# Side-chain swaps in a minibinder against a DUF4440 protein

The target is a DUF4440 domain-containing protein from Marispirochaeta.

Target sequence: MTDTNGISKKELIAREELLLNKGIRNDREQINRIVEENCIEIDEHGRKAYSSKAGLEKLDGVFYISDTASEMIMLSEDTALLLYEAVKTKNNSRTKANCSSIWKSTNGEWKVIFHQRTNLRE

Starting binder: GRREVRIFADAYRLASAAIRAIQDRLDRVQREVERSGRDTPEDRKRKKFYQRAKKAFEDTRDTIAKLLFPAIVEDERERRRRRRRRRR

Folding the sequences together gives this model.
Amino acid sequence: MTDTNGISKKELIAREELLLNKGIRNDREQINRIVEENCIEIDEHGRKAYSSKAGLEKLDGVFYISDTASEMIMLSEDTALLLYEAVKTKNNSRTKANCSSIWKSTNGEWKVIFHQRTNLRE
Amino acid sequence: GRREVRIFADAYRLASAAIRAIQDRLDRVQREVERSGRDTPEDRKRKKFYQRAKKAFEDTRDTIAKLLFPAIVEDERERRRRRRRRRR
């Protein structure tokens, strides 16, 4: 049984993948279901972009989440930390990034409130 | 503004909670290695994964701190401007 807040690691990863999808980022109704209004995003240079779906619109390339390099940690009953390695593909070039997001449930609805990305040079 | 101050302060607290949670996971791996007497390649990979994540949150917390102070100053300026525009 999913618990009272109802999210498994698999479900949270699926939500994260929607967040990284270009089509979803351009659909205001879908993005509002997934992204909290005051969500903070820290880019690979340490710069912030909050309340900004525009930062997400400028994501370049395709991201895939590594199943074997992901971990969900509950910070509280209604707050989950997702740690993962993402593979970015752009113009046949592959790079890896360490990503972290924090998701919060309000009335059973999980929305991202924090996201950050650090590129790996491997 | 006051909203930005709250947002950044909450983000700082979240980053701190993440750092603690990641450290707990690191400590568990380290205790298992001590208990088993083996530090497998998989154990080393998991430790590196958590160490990188922890460092990323530590760096992010530092970044948030640098954003928080200007937000407090701007919130104070904004509150003073609102009081001056109103007769109170």
């Amino acid at each position: 049984m999913t618990d009272t807040n109802g999210i498994s690691k698999k479900e949270l990863i699926a939500r994260e993948e929607l967040l990284l999808n270009k089509g979803i980022r351009n659909d205001r109704e879908q993005i509002n279901r997934i992204v909290e209004e005051n969500c903070i995003e820290i880019d690979e240079h340490g710069r912030k972009a909050y309340s900004s779906k525009a930062g997400l619109e400028k994501l370049d390339g395709v991201f895939y989440i590594s199943d074997t390099a992901s971990e969900m940690i509950m910070l509280s009953e209604d707050t989950a930390l997702l740690l993962y390695e993402a593979v970015k593909t752009k113009n046949n070039s592959r790079t890896k990034a360490n990503c972290s997001s924090i998701w919060k449930s309000t009335n059973g609805e999980w929305k991202v409130i924090f996201h950050q990305r650090t590129n790996l040079r491997e | 503004g006051r909203r930005e101050v709250r947002i950044f302060a909450d983000a700082y607290r979240l980053a701190s909670a993440a750092i603690r949670a990641i450290q707990d996971r690191l400590d568990r791996v380290q205790r298992e290695v001590e208990r088993s007497g083996r530090d497998t390649p998989e154990d080393r990979k998991r430790k590196k994964f958590y160490q990188r994540a922890k460092k990323a949150f530590e760096d992010t917390r530092d970044t948030i701190a640098k954003l928080l102070f200007p937000a407090i100053v701007e919130d104070e300026r904004e509150r003073r401007r609102r009081r001056r525009r109103r007769r109170r």

All structures and binding effects described here are computed predictions, and none has been measured.

## R52→A

Q: What does R52→A, in the binder's second helix, do to the starting design?

A: Computed binding is essentially unchanged. The arginine only grazes target N98, and alanine has no lasting contact, so the long side chain seems to contribute little. The starting design remains the incumbent, the best so far.

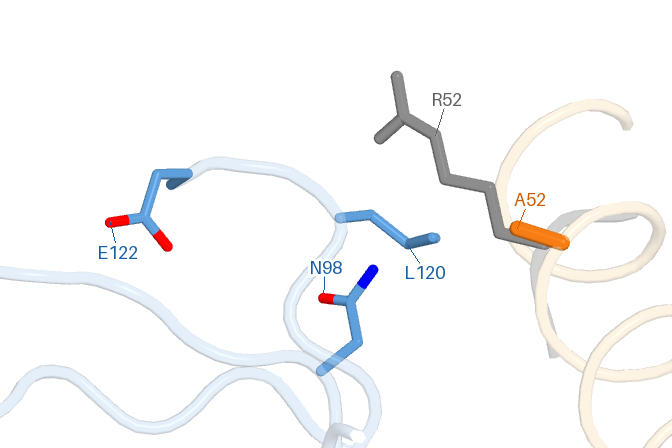
R52→A near target N98, L120 and E122, with the old side chain gray, the new one orange and target residues blue. In every panel, a dashed line is a polar contact in that particular model; some don't hold up in repeat predictions, and the text doesn't count them.

## R3→K

Q: How does R3→K, early in the first helix, compare with the incumbent?

A: This candidate ranks about level and is not kept. Arginine donates a hydrogen bond to target N38, which lysine hardly reaches. That bond appears dispensable.

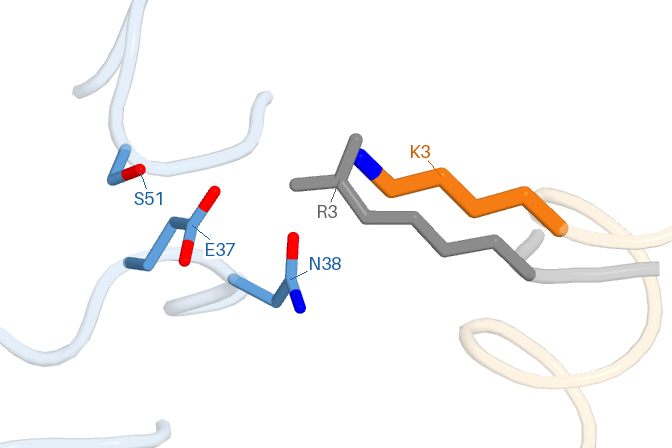
R3→K beside target E37, N38 and S51.

## I7→T

Q: What follows from I7→T in the first helix?

A: Predicted binding holds steady, and the incumbent stays. Isoleucine rests against target N38 and I40, whereas the smaller, more polar threonine meets target Y50. Binder R3 loses its hydrogen bond to target N38 while binder T60 picks up target I42, so gains and losses may cancel.

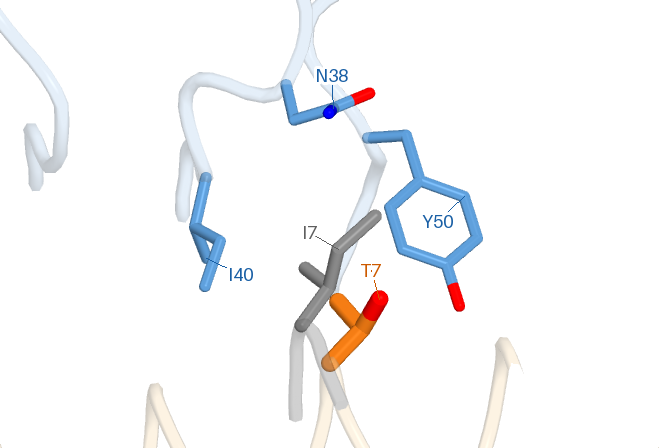
I7→T with target N38, I40 and Y50.

## F8→E and A18→V

Q: How do the first-helix swaps F8→E and A18→V fare together?

A: The candidate is predicted to bind far more weakly and is dropped. Phenylalanine lies against target K48 and Y50, but glutamate holds no steady contact, even with that lysine. Valine keeps alanine's contact with target L81, while binder L14 loses target I113. Lost ring packing or crowding by the branched valine could each be responsible.

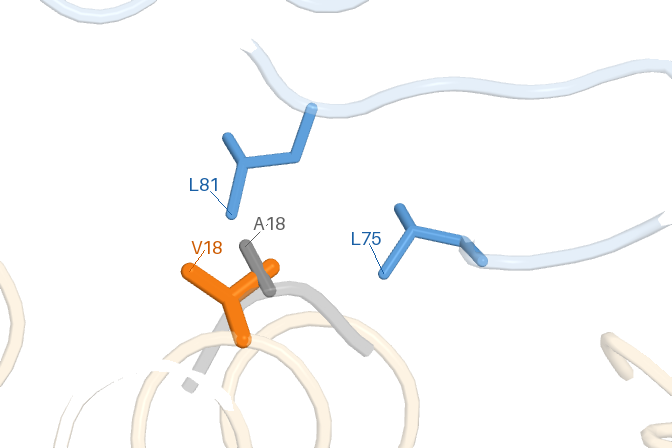
A18→V next to target L75 and L81.

## Y50→F and A53→S

Q: What happens with Y50→F and A53→S in the second helix?

A: Computed binding goes up, and this candidate becomes the incumbent. The binder's tyrosine only brushes target E71, whereas phenylalanine settles against both E71 and L83. Serine preserves alanine's contact with target L83, and binder A21 and T60 gain target I73 and I42, respectively. Losing the hydroxyl may let the ring sit closer to the nonpolar strand surface, though this pair alone cannot assign the credit.

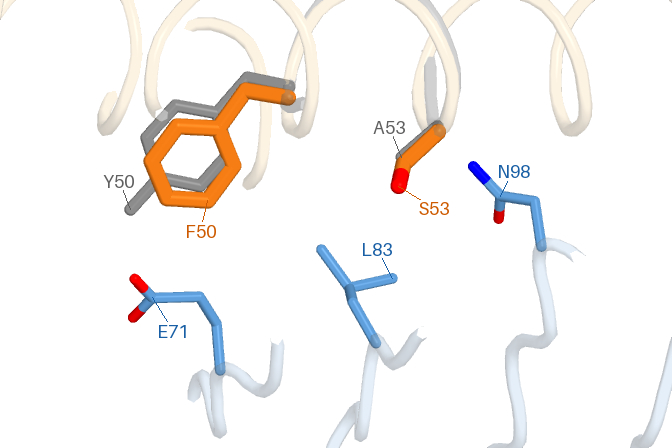
Y50→F and A53→S with target E71, L83 and N98.

## I22→F and A56→I

Q: What comes of pairing I22→F in the first helix with A56→I in the second?

A: The pair underperforms badly in silico and is discarded. Phenylalanine adds target I73 to the L81 and L83 contacts of the isoleucine it replaces. Position 56 goes from skimming target Q116 and T118 to pressing on N98. However, binder R46 loses its salt bridge to target E71, and binder F49 and F50 lose target Y84 and L83, respectively. Extra bulk at either site may displace the second helix.

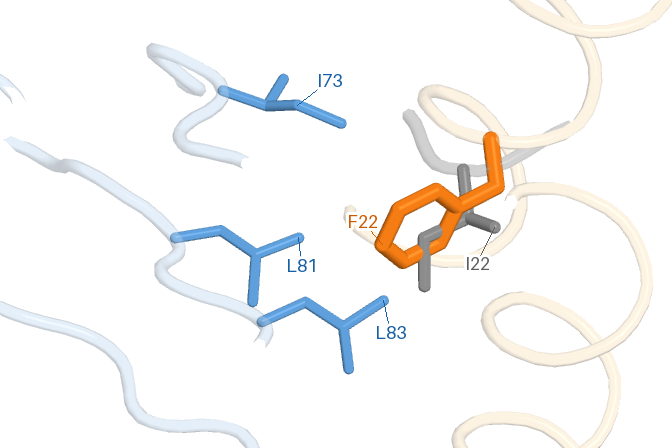
I22→F among target I73, L81 and L83.

## F8→H and A17→D

Q: Where do F8→H and A17→D, both in the first helix, leave the design?

A: They rank alongside the incumbent, which is retained. In the incumbent, F8 only grazes target A49, while histidine leans on target K48. Alanine and aspartate at 17 both scarcely touch target L75, which probably explains why a charge is tolerated there.

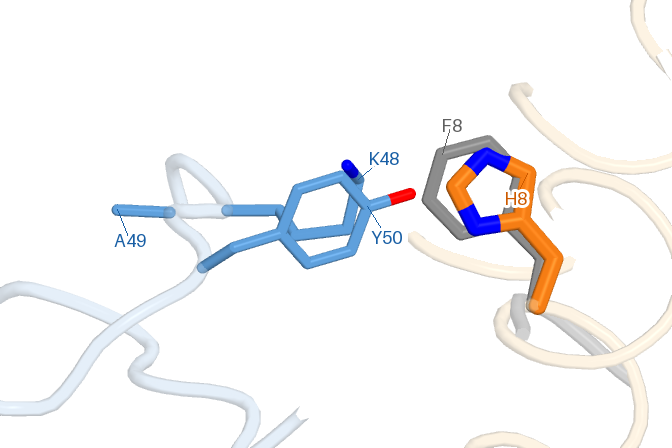
F8→H near target K48, A49 and Y50.

## F8→H and F50→L

Q: What if F8→H is combined with F50→L in the second helix?

A: By the score there is little to choose between them and the incumbent, so neither swap is kept. Histidine replaces a glancing contact with hydrogen bonds to target K48 and Y50. Leucine keeps the phenylalanine's contact with target E71 but loses L83. Either both swaps are harmless, or the new bonds offset reduced packing.

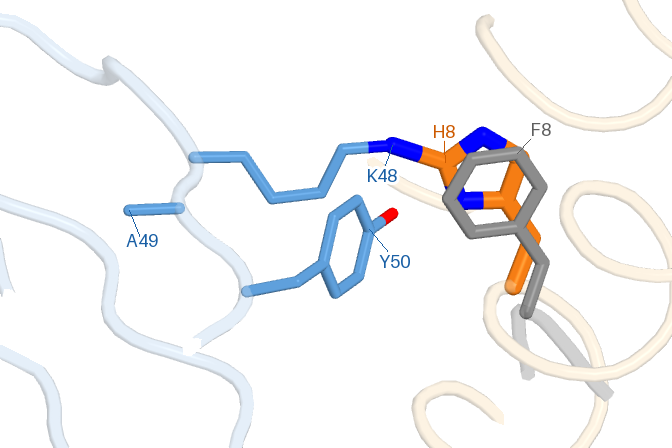
F8→H alongside target K48, A49 and Y50.

## F50→Y

Q: What is the effect of F50→Y on its own?

A: The candidate is inferior by the score, and F50 stays. Tyrosine still touches target E71 but no longer L83. The salt bridge from binder R46 to target E71 disappears, as does the hydrogen bond from binder T60 to target Q116. Since S53 is retained, this reversal isolates a benefit of phenylalanine, and suggests that the hydroxyl fits this site poorly.

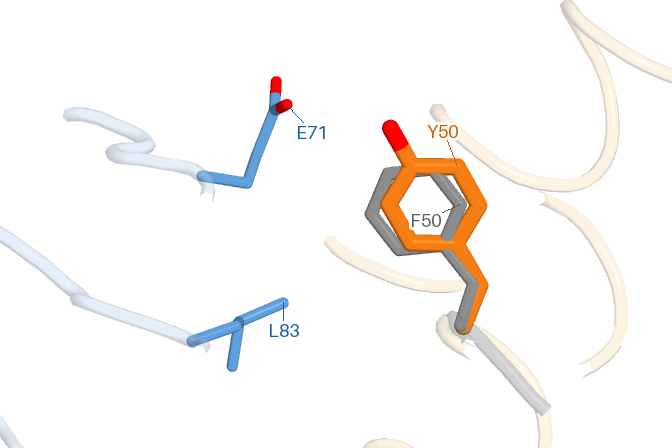
F50→Y with target E71 and L83.

## L14→E and R25→E

Q: How does the first helix respond to L14→E and R25→E?

A: Computed binding falls steeply, and the incumbent stands. Leucine covers target I102 and I113, while glutamate keeps only I113 and brings a charge to a hydrophobic patch. At 25, contact with target I73 survives, but arginine's salt bridge to target E71 and hydrogen bond to the M72 backbone are gone. Burying one carboxylate and placing another near E71 could both be costly.

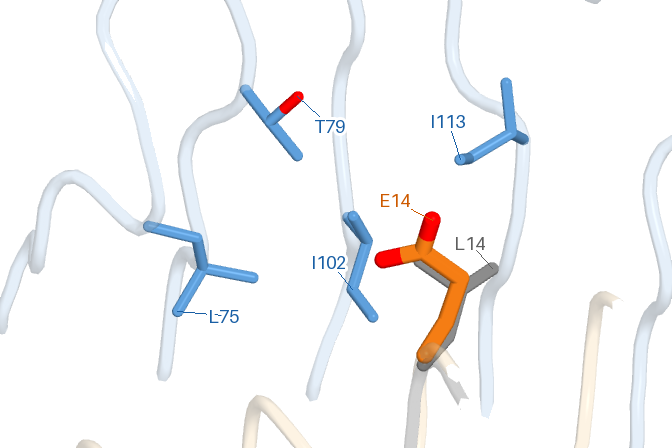
L14→E near target L75, T79, I102 and I113.

## R25→Y and T60→F

Q: What results from R25→Y in the first helix with T60→F in the second?

A: This candidate ranks much lower and is set aside. Tyrosine keeps none of arginine's contacts with target E71, M72 and I73. Phenylalanine retains threonine's packing against target I42 and F114 but cannot supply its hydrogen bond to Q116. Both swaps remove polar interactions, so either may account for the loss.

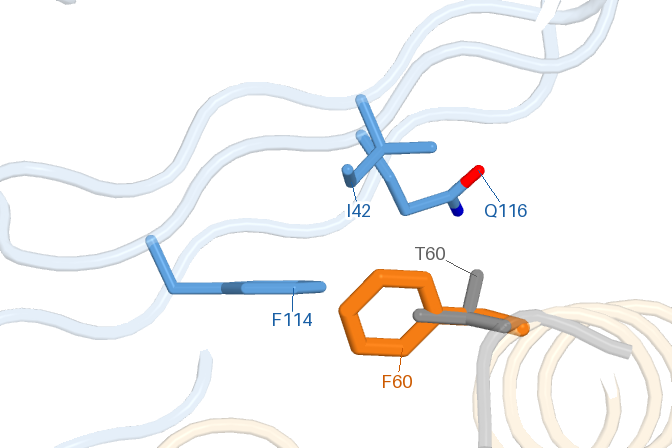
T60→F with target I42, F114 and Q116.

## F57→M

Q: How does F57→M, in the second helix, affect the design?

A: The candidate is predicted to bind more tightly and becomes the incumbent. Phenylalanine touches target L81, S100, F114 and Q116, and methionine only F114. Yet binder A11 and A15 now reach target F114 too, and binder F49 gains target S70. A slimmer, flexible side chain plausibly lets the first helix close onto the target's strands.

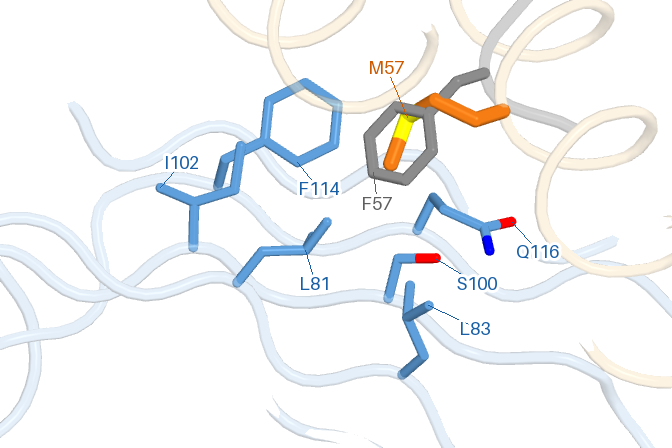
F57→M amid target L81, L83, S100, I102, F114 and Q116.

## R3→I and L67→F

Q: What do R3→I in the first helix and L67→F in the second achieve?

A: Computed binding barely moves, and neither is carried forward. Isoleucine makes no stable contact, giving up arginine's hydrogen bond to target N38 but also removing a positive charge near target K53. These effects may balance. Phenylalanine rests on target K48 just as leucine does.

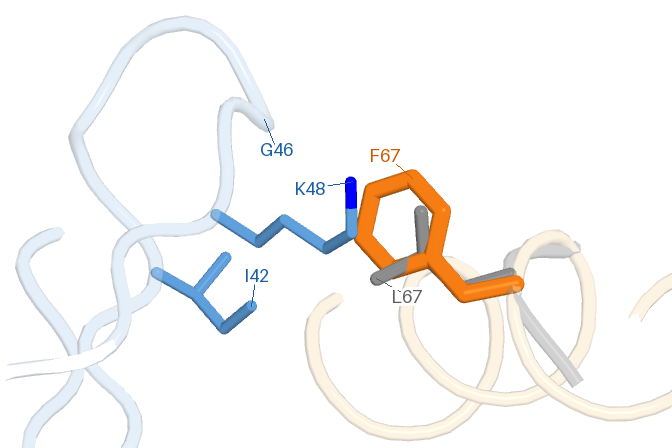
L67→F beside target I42, G46 and K48.

## F8→I and A56→V

Q: How do F8→I in the first helix and A56→V in the second compare with the incumbent?

A: They perform about as well in silico, without displacing it. Phenylalanine here lies against target I40 and K48, which isoleucine only skims. Binder I7 gains target I40 and Y50, and binder E4 forms a salt bridge with target K48, perhaps compensating. Valine keeps alanine's contacts with target N98 and T118, so a small enlargement seems to fit.

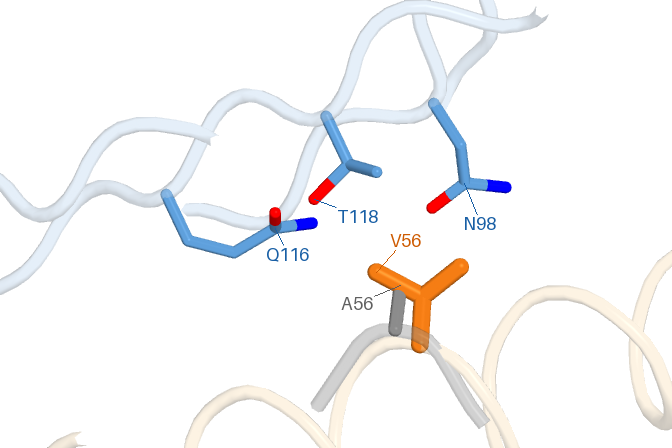
A56→V with target N98, Q116 and T118.

## R46→Y and M57→F

Q: What is the outcome of R46→Y and M57→F in the second helix?

A: The candidate is predicted to bind more weakly, so R46 and M57 remain. Tyrosine trades arginine's salt bridge to target E71 for a hydrogen bond. Phenylalanine reaches beyond target F114 to L81, S100 and I102, but binder A15, A56 and T60 lose target F114, T118 and I42, respectively. This fits the idea that a ring at 57 props the interface open, although R46→Y may contribute.

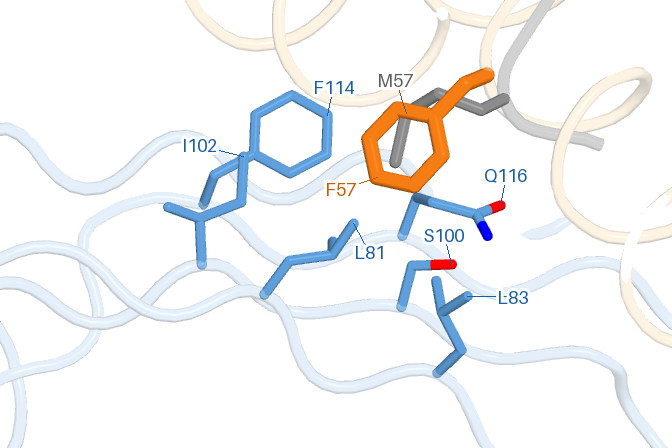
M57→F among target L81, L83, S100, I102, F114 and Q116.

## L67→W

Q: What does L67→W do in the second helix?

A: It ranks about the same, and leucine is retained. Tryptophan extends leucine's contact with target K48 to I40, I42 and R47. The contacts do not explain why this broader coverage brings no gain.

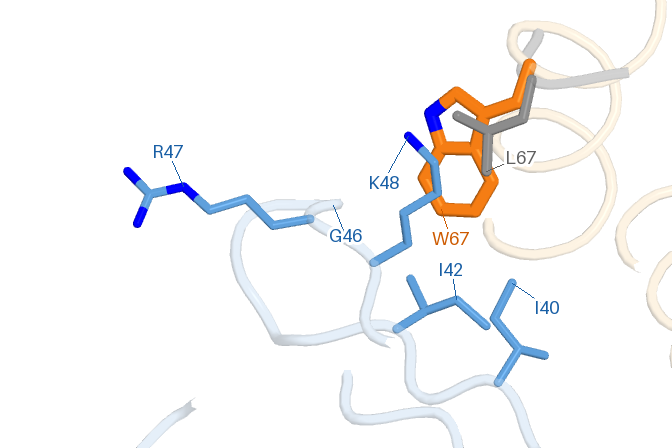
L67→W with target I40, I42, G46, R47 and K48.

## R46→K

Q: How does the second-helix swap R46→K fare?

A: Predicted binding is much as before, and the incumbent holds. Lysine keeps the positive charge but hardly touches target E71, arginine's salt-bridge partner. A new bridge between binder R52 and target E85 may make up the difference.

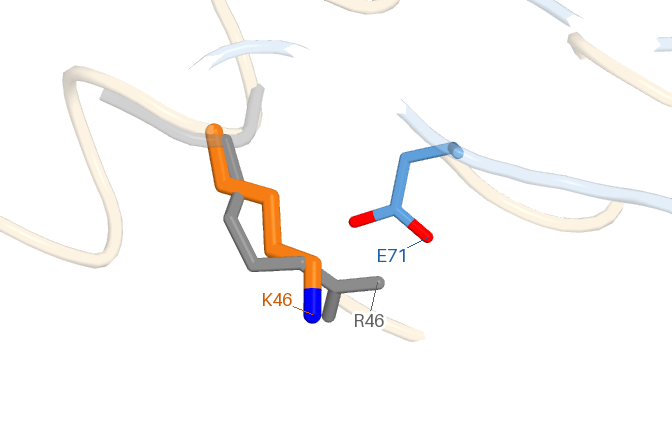
R46→K near target E71.

## S53→M

Q: What changes with S53→M in the second helix?

A: The score is effectively a tie, so serine stays. Serine touches target L83 and hydrogen bonds to N98. Methionine gives up that bond but lies against target L83, Y84 and N98, while binder R52 gains polar links to target E85 and N98. The site seems to accept either arrangement.

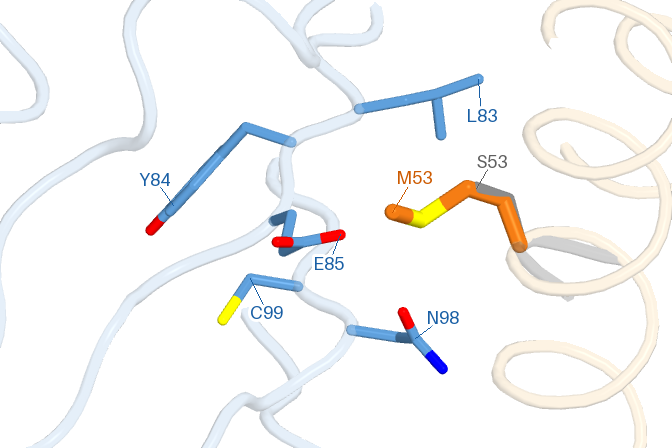
S53→M with target L83, Y84, E85, N98 and C99.

## The best design

The best design carries Y50→F, A53→S and F57→M. It ranks higher than the start, and its interface is predicted with confidence.

Final binder: GRREVRIFADAYRLASAAIRAIQDRLDRVQREVERSGRDTPEDRKRKKFFQRSKKAMEDTRDTIAKLLFPAIVEDERERRRRRRRRRR

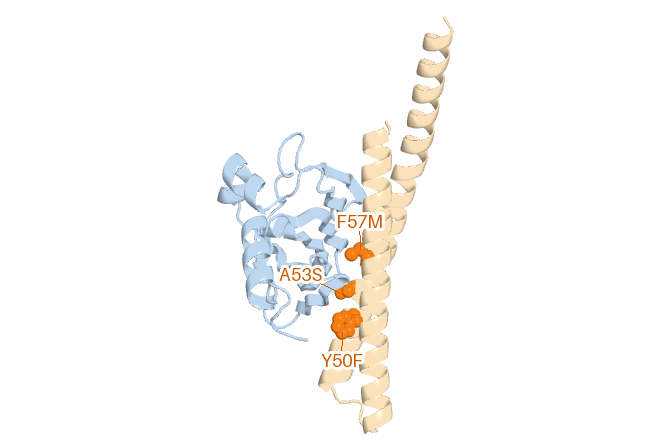
The final complex, with the target pale blue, the binder pale orange and side chains that differ from the start as orange spheres.

## What this target wants

The predictions favor two helices fitted closely against the target's largely hydrophobic strands. Binder L14 covers target I102 and I113, binder A18 and I22 meet target L81, and binder F49 and F50 share target L83. The best-supported choices are phenylalanine over tyrosine at binder position 50 and methionine over phenylalanine at 57, where binder A11 and A15 can then join in against target F114.

Polar contacts accompany this core. The predictions favor keeping binder R25 against the target's M72 backbone and I73, a positive residue at binder 46 near target E71, and binder T60 hydrogen bonded to target Q116. Binder positions 3, 7, 17, 52, 53 and 67 tolerate the swaps tried, as does position 8 with histidine or isoleucine.

The predictions argue against the pairs that put glutamate at binder 8 with valine at 18, glutamates at 14 and 25, bulkier side chains at 22 and 56, or aromatic rings at 25 and 60, though no single swap among them can be blamed. Overall, they favor side chains that let their neighbors reach the target over those that merely touch more of it themselves.